# A minibinder for a Prosthecobacter Knr4/Smi1-like protein

The target was a Knr4/Smi1-like domain-containing protein from Prosthecobacter.

Target sequence: MKVHPLTTDLQWDAEAPATAADLRALAAATPYALPEAYLDWLRRGNGGDGPISLDPGWLVCWCAEDVPVANAEYGVPFLAPGFWAFGSNGREELLAFDFRSSPAAIVMLPLEGLAPEEAIRLTPSFEEFLELAFQREG

Starting binder: MTEEDRRLIEEFLRLVEEARRGGSASKIRLQAYYVEYMERFRRALGDDDFEELVDNAFNWMRRRR

The two are predicted to dock like this:
Amino acid sequence: MKVHPLTTDLQWDAEAPATAADLRALAAATPYALPEAYLDWLRRGNGGDGPISLDPGWLVCWCAEDVPVANAEYGVPFLAPGFWAFGSNGREELLAFDFRSSPAAIVMLPLEGLAPEEAIRLTPSFEEFLELAFQREG
Amino acid sequence: MTEEDRRLIEEFLRLVEEARRGGSASKIRLQAYYVEYMERFRRALGDDDFEELVDNAFNWMRRRR
Repeated sequence: MKVHPLTTDLQWDAEAPATAADLRALAAATPYALPEAYLDWLRRGNGGDGPISLDPGWLVCWCAEDVPVANAEYGVPFLAPGFWAFGSNGREELLAFDFRSSPAAIVMLPLEGLAPEEAIRLTPSFEEFLELAFQREG
Repeated sequence: MTEEDRRLIEEFLRLVEEARRGGSASKIRLQAYYVEYMERFRRALGDDDFEELVDNAFNWMRRRR
């Protein structure tokens, strides 16, 4: 099991760190300025999946090179303008940045009926998402 | 349940096995396929058998206690 450097007593199954080239390609593929906390997260582990302490209870964080492909595959830029997905719960929900706010909030978007009005806000920023998702409570 | 339904469910199970072993690309493919066909599977199997299929397929995705 690979261990993400930020979260050393983890149940998280992270991949090898994203390279600078990976992150430059990702930045070029999106019109949004991605949060530095998210880029730092990928530098520590280029995606992975595991349990989180927030609903929906599981996160699949896509590796940097798969993010633009996934957004195109699910139609995020066309169906939900202003949003950019970075992962999913592995089933019926995407996890995405809501760039209609600054800083971008973290939301769930349902894959069936994907639209901006269906977004469910989880946290006001990626920094808070990481804090709450991976908090050690006991 | 039709022969086509059976074939689609078999493909779903193959994608599940790929996703268990794979990175994000395989999980993206599985998720897209599941969302496309989940209602068809529910109709073909009935609620109880569908629920069992889904529970078995996604059992690695459980919240830590």

Nothing was measured at the bench: every structure and outcome here came from computational prediction.

## Helix 2 and the binder's C-terminal end

The first candidate was S24P+Q31M. In binder helix 2, S24 lay against target W62 and hydrogen-bonded to D66 and the C63 backbone. Q31 packed against target G90, R91 and L111 and bonded to S88 and the backbone of R91 and E93. Predicted affinity fell sharply, and no reliable complex emerged. Methionine cannot reproduce glutamine's hydrogen bonds, and proline lacks both a hydroxyl and a backbone NH, so either could have been responsible. The starting design remained the template, the best so far and the basis for the next mutations.

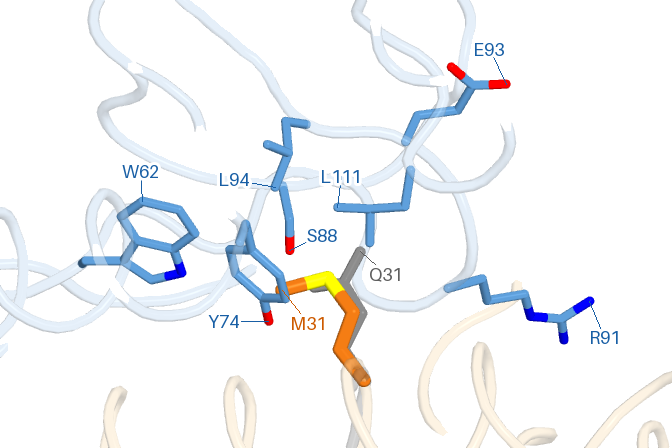
Q31M laid onto the earlier pose near target S88, R91 and L111, with the old side chain gray, the new one orange and target residues blue. Throughout, dashed lines are the polar contacts of just the one model drawn; a bond that most other predictions lack is treated as absent in the text.

F58L+R62M+R64N changed helix 3 and the tail, where F58 rested on target R91, R62 grazed P51 and W58, and R64 lay on P51. Predicted affinity fell. L58 kept R91 and M62 met target W58, but N64 found no lasting partner. The pose shifted and binder W60 and M61 lost their packing, which perhaps outweighed new salt bridges from binder R65.

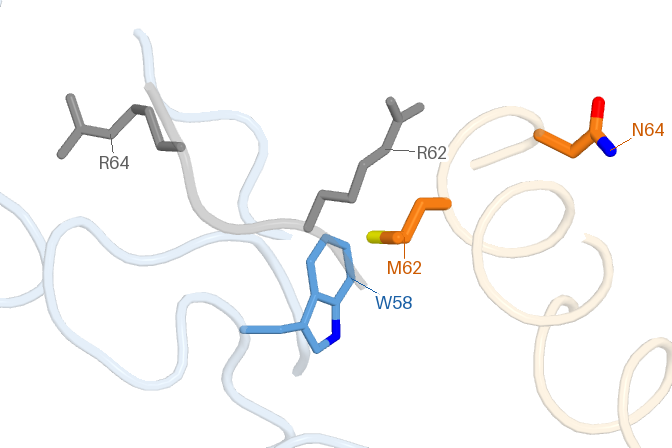
R64N and R62M with target W58, the old binder laid onto the new pose.

Next came S24T+I28V+V54E. Besides S24, this replaced I28, which packed against target W62, A70 and Y74, and V54, which brushed R91. Predicted affinity held level, and the template stayed. T24 bonded to target E15 and the G48 backbone, V28 only skimmed W62, and E54 approached the like-charged E92. The new hydrogen bonds may have offset the losses.

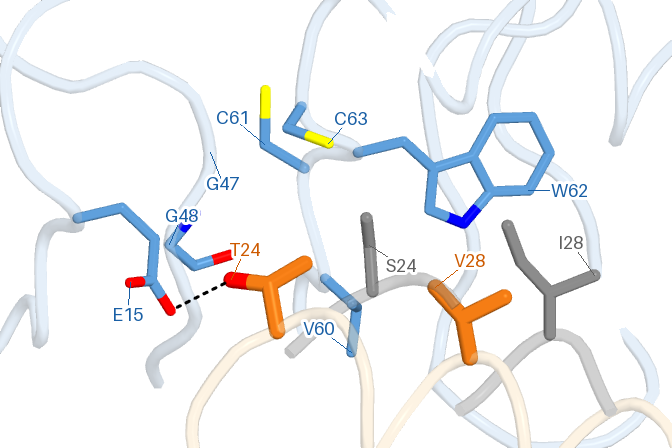
S24T and I28V among target E15, G48 and W62.

In A32K+M61V, the alanine had scarcely reached target E73 and Y74, while the methionine had packed on W58 and G90. This candidate lowered predicted affinity. K32 formed a salt bridge with E73 and leaned on Y74, but V61 kept only W58, and binder R64 left P51. Lost packing possibly cost more than the bridge supplied in this template.

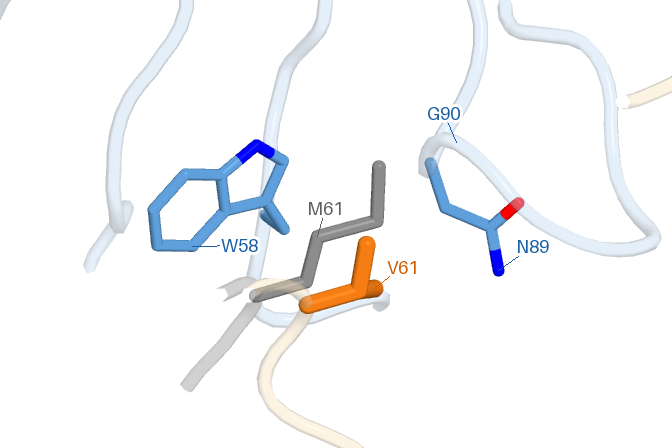
M61V beside target W58, N89 and G90.

A25V+R62K altered a residue whose backbone bonded to target D66 and one that lightly touched P51 and W58. Again predicted affinity dropped. Both new residues kept those contacts, and although binder S24 traded its D66 hydrogen bond for packing, the contacts offered no clear explanation.

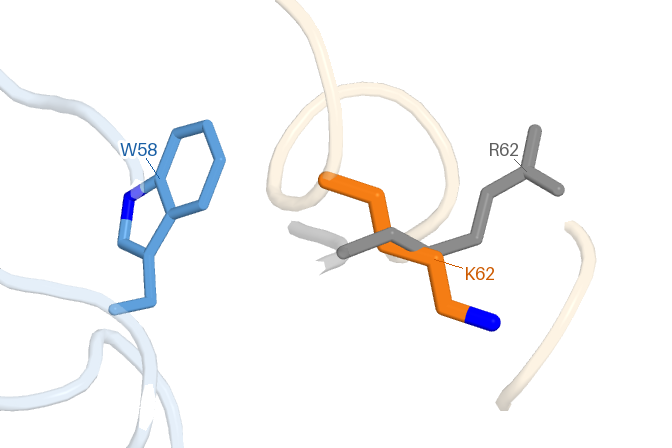
R62K near target W58.

I28A+Q31V shortened both the isoleucine against target W62, A70 and Y74 and the glutamine bonded to S88 and the nearby backbone. The fall in predicted affinity was steep, leaving no credible pose. Alanine presumably left the aromatic patch uncovered, and valine had no polar group for the glutamine's partners.

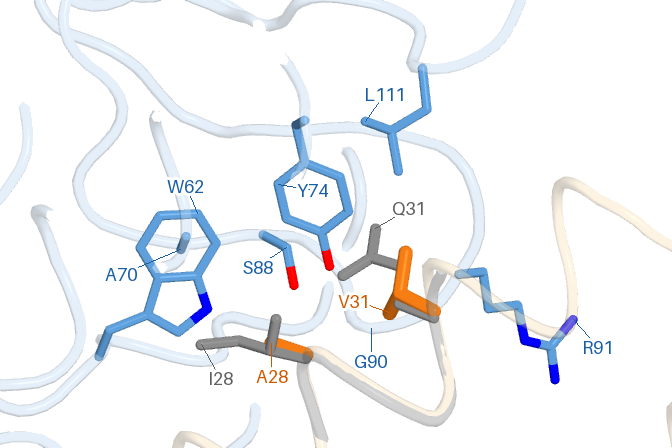
Q31V and I28A laid onto the earlier pose, near target W62, Y74, S88 and R91.

## The acidic edge and the loop around target R91

E39H replaced a helix 2 glutamate that sat close to another negative charge, target E112. Predicted affinity rose, and this candidate became the template. H39 packed against E112 and hydrogen-bonded to it, binder M38 joined it there, and binder D55 paired with target R91, though some C-terminal packing was lost. Turning a repulsion into a hydrogen bond was the likely benefit.

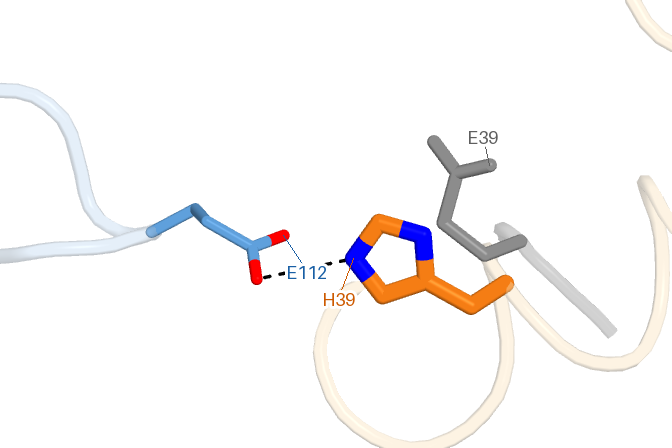
E39H next to target E112.

L8K+I9L+M61V combined two helix 1 positions that had no persistent target contact with M61, which now just grazed target G90. Predicted affinity declined. K8 and L9 stayed off the interface and V61 met target W58, but the pose moved, breaking the binder's M38 contact with E112 and its D55 bridge to R91. The helix 1 mutations might have disturbed the binder's own fold.

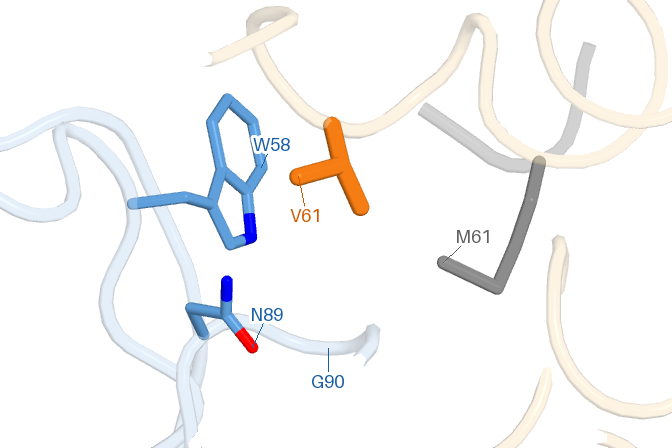
M61V near target W58, N89 and G90, the old binder laid onto the new pose.

A25R+Q31K+Y34L replaced three helix 2 residues: A25, backbone-bonded to target D66; Q31, bonded to S88 and the R91 backbone; and Y34, packed against and bonded to E92. Predicted affinity plunged, and the binder could not be placed with confidence. Lysine cannot accept hydrogen bonds as glutamine does, and leucine has no hydroxyl for E92, so several causes were plausible.

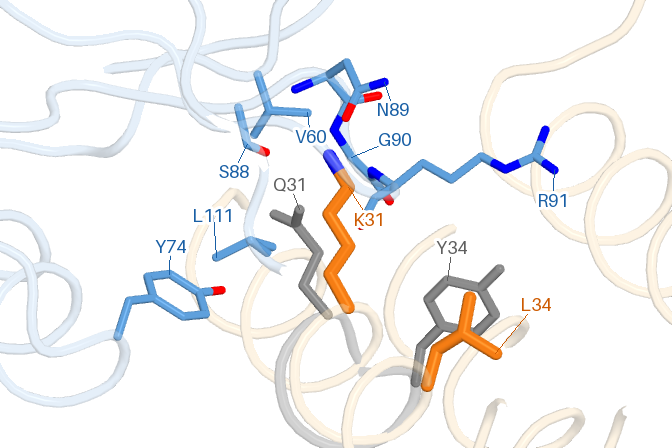
Q31K and Y34L laid onto the earlier pose, near target Y74, S88, R91 and L111.

F58Y added a hydroxyl to the ring lying on target G90 and R91. Predicted affinity was essentially unchanged, so the template kept phenylalanine. Y58 preserved the packing and bonded to the G90 backbone, a bond that may only have repaid the cost of taking the hydroxyl out of water.

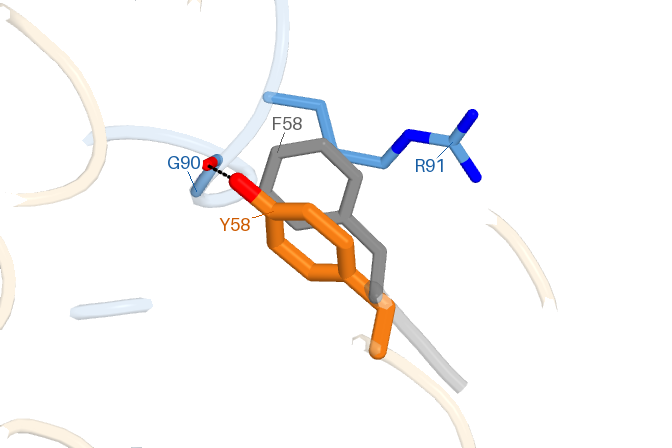
F58Y against target G90 and R91.

In K27H+Q31N+M61N, the lysine had packed on target D49 and V60, the glutamine had spanned Y74, S88, G90, R91 and L111, and the methionine had brushed G90. Predicted affinity went down. H27 retained only V60, N61 made glancing contacts, and the pose shifted. N31 still bonded to S88 and the loop backbone but no longer reached L111, suggesting that length mattered here as well as the amide.

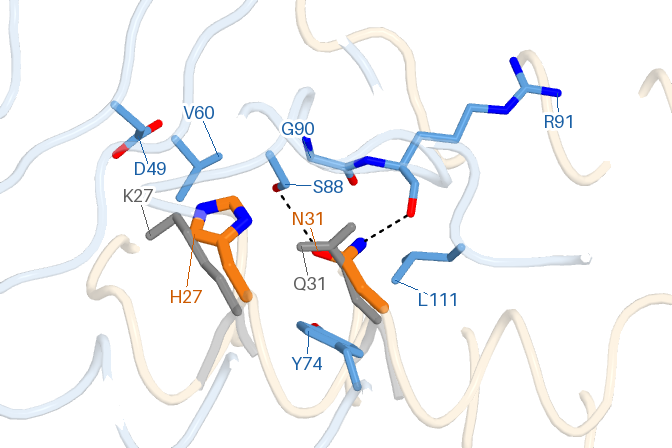
Q31N and K27H with target D49, V60, Y74, S88 and L111.

A32K+V54T changed two residues that hardly met the target, A32 near Y74 and V54 near R91. With this pair predicted affinity climbed, and both mutations entered the template. K32 formed a salt bridge with target E73, and T54 hydrogen-bonded to R91. Each apparently gave a charged target residue a partner, though A32K had also appeared in a losing candidate and could not be credited alone.

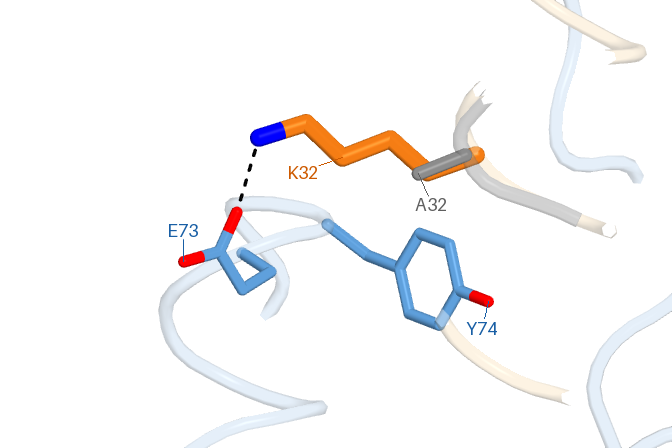
A32K beside target E73 and Y74.

## The target's aromatic residues

I28Y+Y34L put a large ring where isoleucine met target W62, A70 and Y74, and removed the tyrosine bonded to E92. Predicted affinity collapsed, with no dependable binding mode. Tyrosine was perhaps too bulky at 28, but Y34L had now featured in two steep falls and was equally suspect.

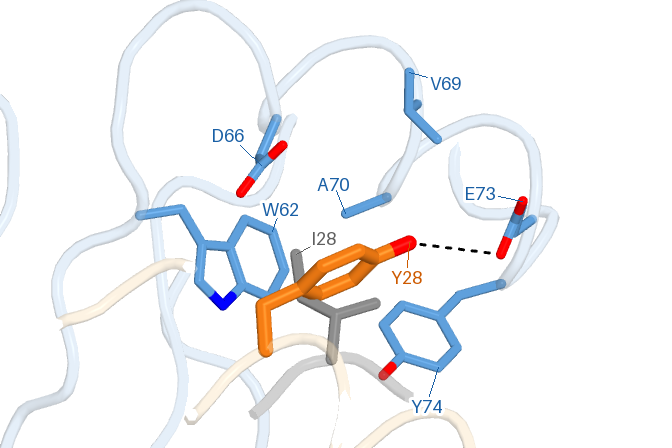
I28Y among target W62, A70 and Y74.

L13M+I28E+T54F changed a leucine outside the interface, the same isoleucine, and the threonine bonded to target R91. Predicted affinity fell. The binder adopted a different pose, with M13 and E28 making no stable contact and F54 lying on target P51, I52 and S53. A carboxylate probably suited the hydrophobic patch poorly, and phenylalanine could not replace the threonine's hydrogen bond.

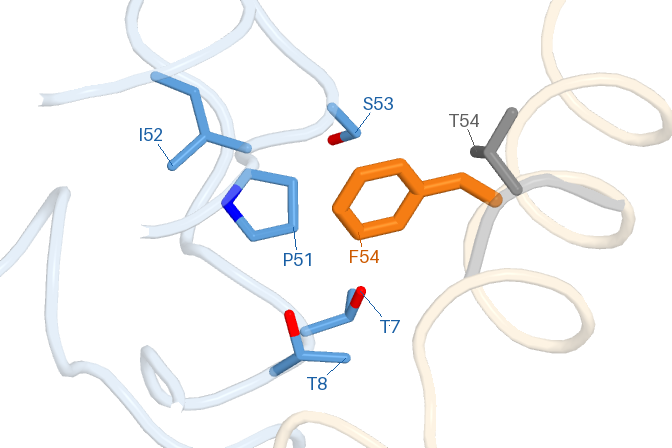
T54F near target P51, I52 and S53, the old binder laid onto the new pose.

For M38N+R62V, the methionine had covered target E92 and E112, while the arginine had packed on W58 and bonded to the N89 backbone. The result was lower predicted affinity. N38 bonded to E112 but gave up the packing, and V62 barely reached the target. Binder I28 also lost Y74 and binder Y34 lost its E92 bond, so helix 2 seemed less well seated despite gains elsewhere.

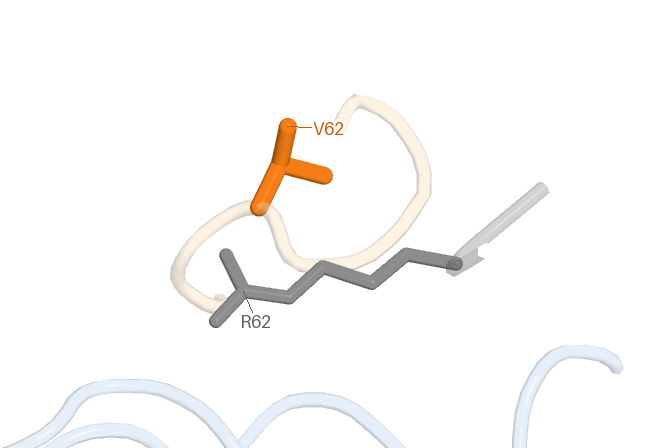
R62V, the old binder laid onto the new pose, with no target residue close enough to draw.

S24I+K27I+R62T replaced the serine bonded to target C63 and D66, the lysine on V60, and that same arginine. Predicted affinity dropped a long way. I24 packed on target G47, G48 and W62, I27 touched D49 and V60, and T62 only grazed W58. The backbone bonds from binder A25 to D66 and I28 to Y74 also disappeared. Hydrophobic contact seemed a poor substitute for the polar anchoring at this end of helix 2.

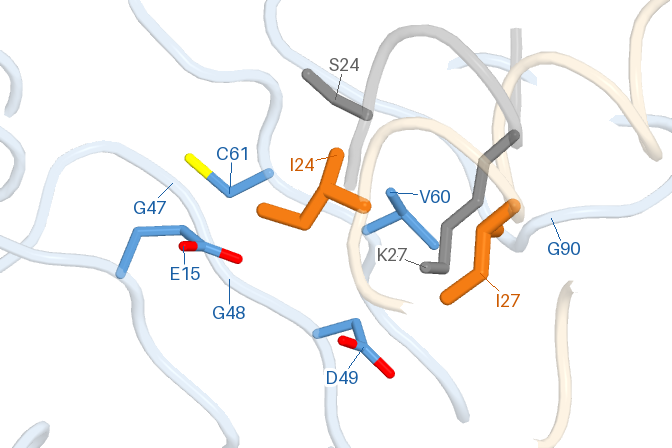
S24I and K27I near target G47, G48, D49 and V60.

## Outlying positions and helix 3

R40V changed a helix 2 arginine with no regular target contact. Predicted affinity decreased. V40 made no contact either, yet binder T54 and D55 both let go of target R91. The effect was presumably indirect, perhaps because valine favors a helix less than arginine does.

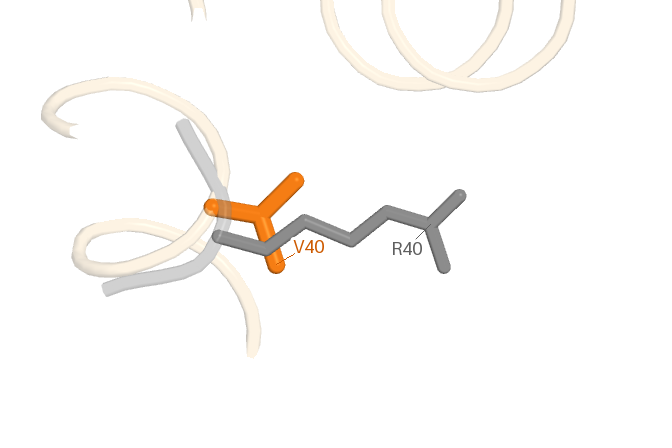
R40V, with no target residue close enough to draw.

R21E+M61V+R64P involved R21, away from the interface in helix 1; M61, brushing target G90; and R64, which now bridged to D13 and D49 and bonded to the Q11 backbone. Predicted affinity rose, making this the new template. None of the three new residues held a steady target contact, so the contacts did not explain the gain. M61V had accompanied two earlier falls, and its own contribution remained unclear.

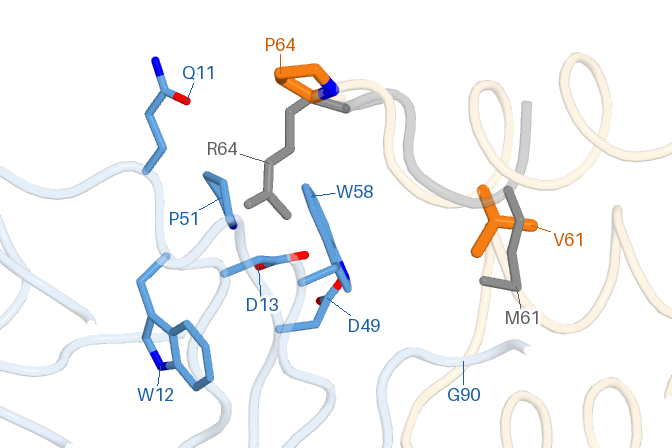
R64P and M61V near target Q11, D13, D49 and W58.

In K32R+V35I+R62E, the lysine had engaged target E73 and Y74, the valine had touched L111, and the arginine had contacted W58 and the N89 backbone. Predicted affinity increased, and all three mutations were kept. R32 maintained the lysine's contacts, and I35 reached target E92 as well as L111. E62 stayed on W58 and formed a salt bridge with R91, which also gained a hydrogen bond from binder N59. Fuller packing and better charge pairing could both have contributed.

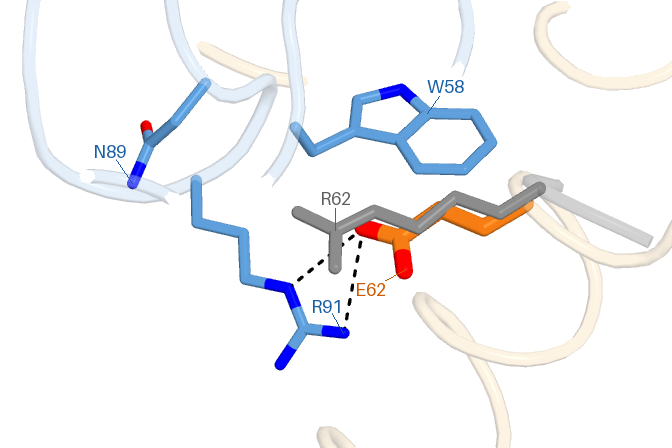
R62E with target W58, N89 and R91.

## The whole interface

That candidate was the best overall, with a confidently modelled interface and predicted affinity far above the start. It carried R21E+A32R+V35I+E39H+V54T+M61V+R62E+R64P.

Final binder: MTEEDRRLIEEFLRLVEEAREGGSASKIRLQRYYIEYMHRFRRALGDDDFEELTDNAFNWVERPR

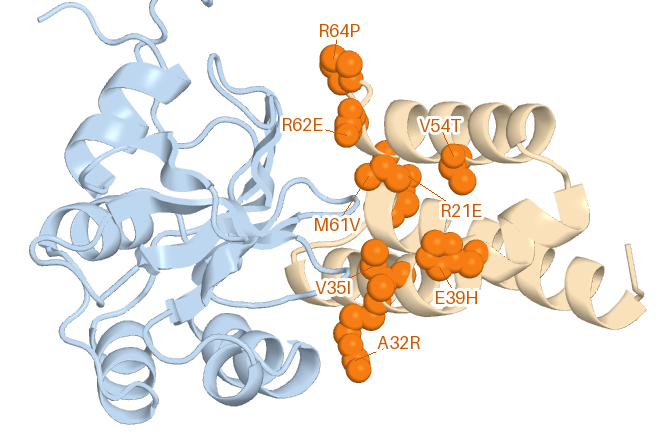
The final complex, with the target pale blue, the binder pale orange and side chains differing from the start as orange spheres.

The predictions favored an interface carried by binder helix 2: a small hydroxyl-bearing residue at 24, a medium branched hydrophobe at 28 against target W62 and Y74, and glutamine at 31 for S88 and the loop backbone. Y34 and M38 covered target E92, with I35 on L111. Around that core they favored complementary partners: a positive residue at 32 for target E73, histidine at 39 for E112, and an aromatic ring at 58 and glutamate at 62 for R91. Threonine at 54 was also retained, though its R91 bond was absent from the final model.

The predictions argued against an acid at 39, valine at 40, replacing Q31 or Y34, proline or isoleucine at 24, and a tiny, bulky or charged residue at 28. Most of these preferences came from combined mutations, so the evidence for single residues was firmest at 39, 40 and 58.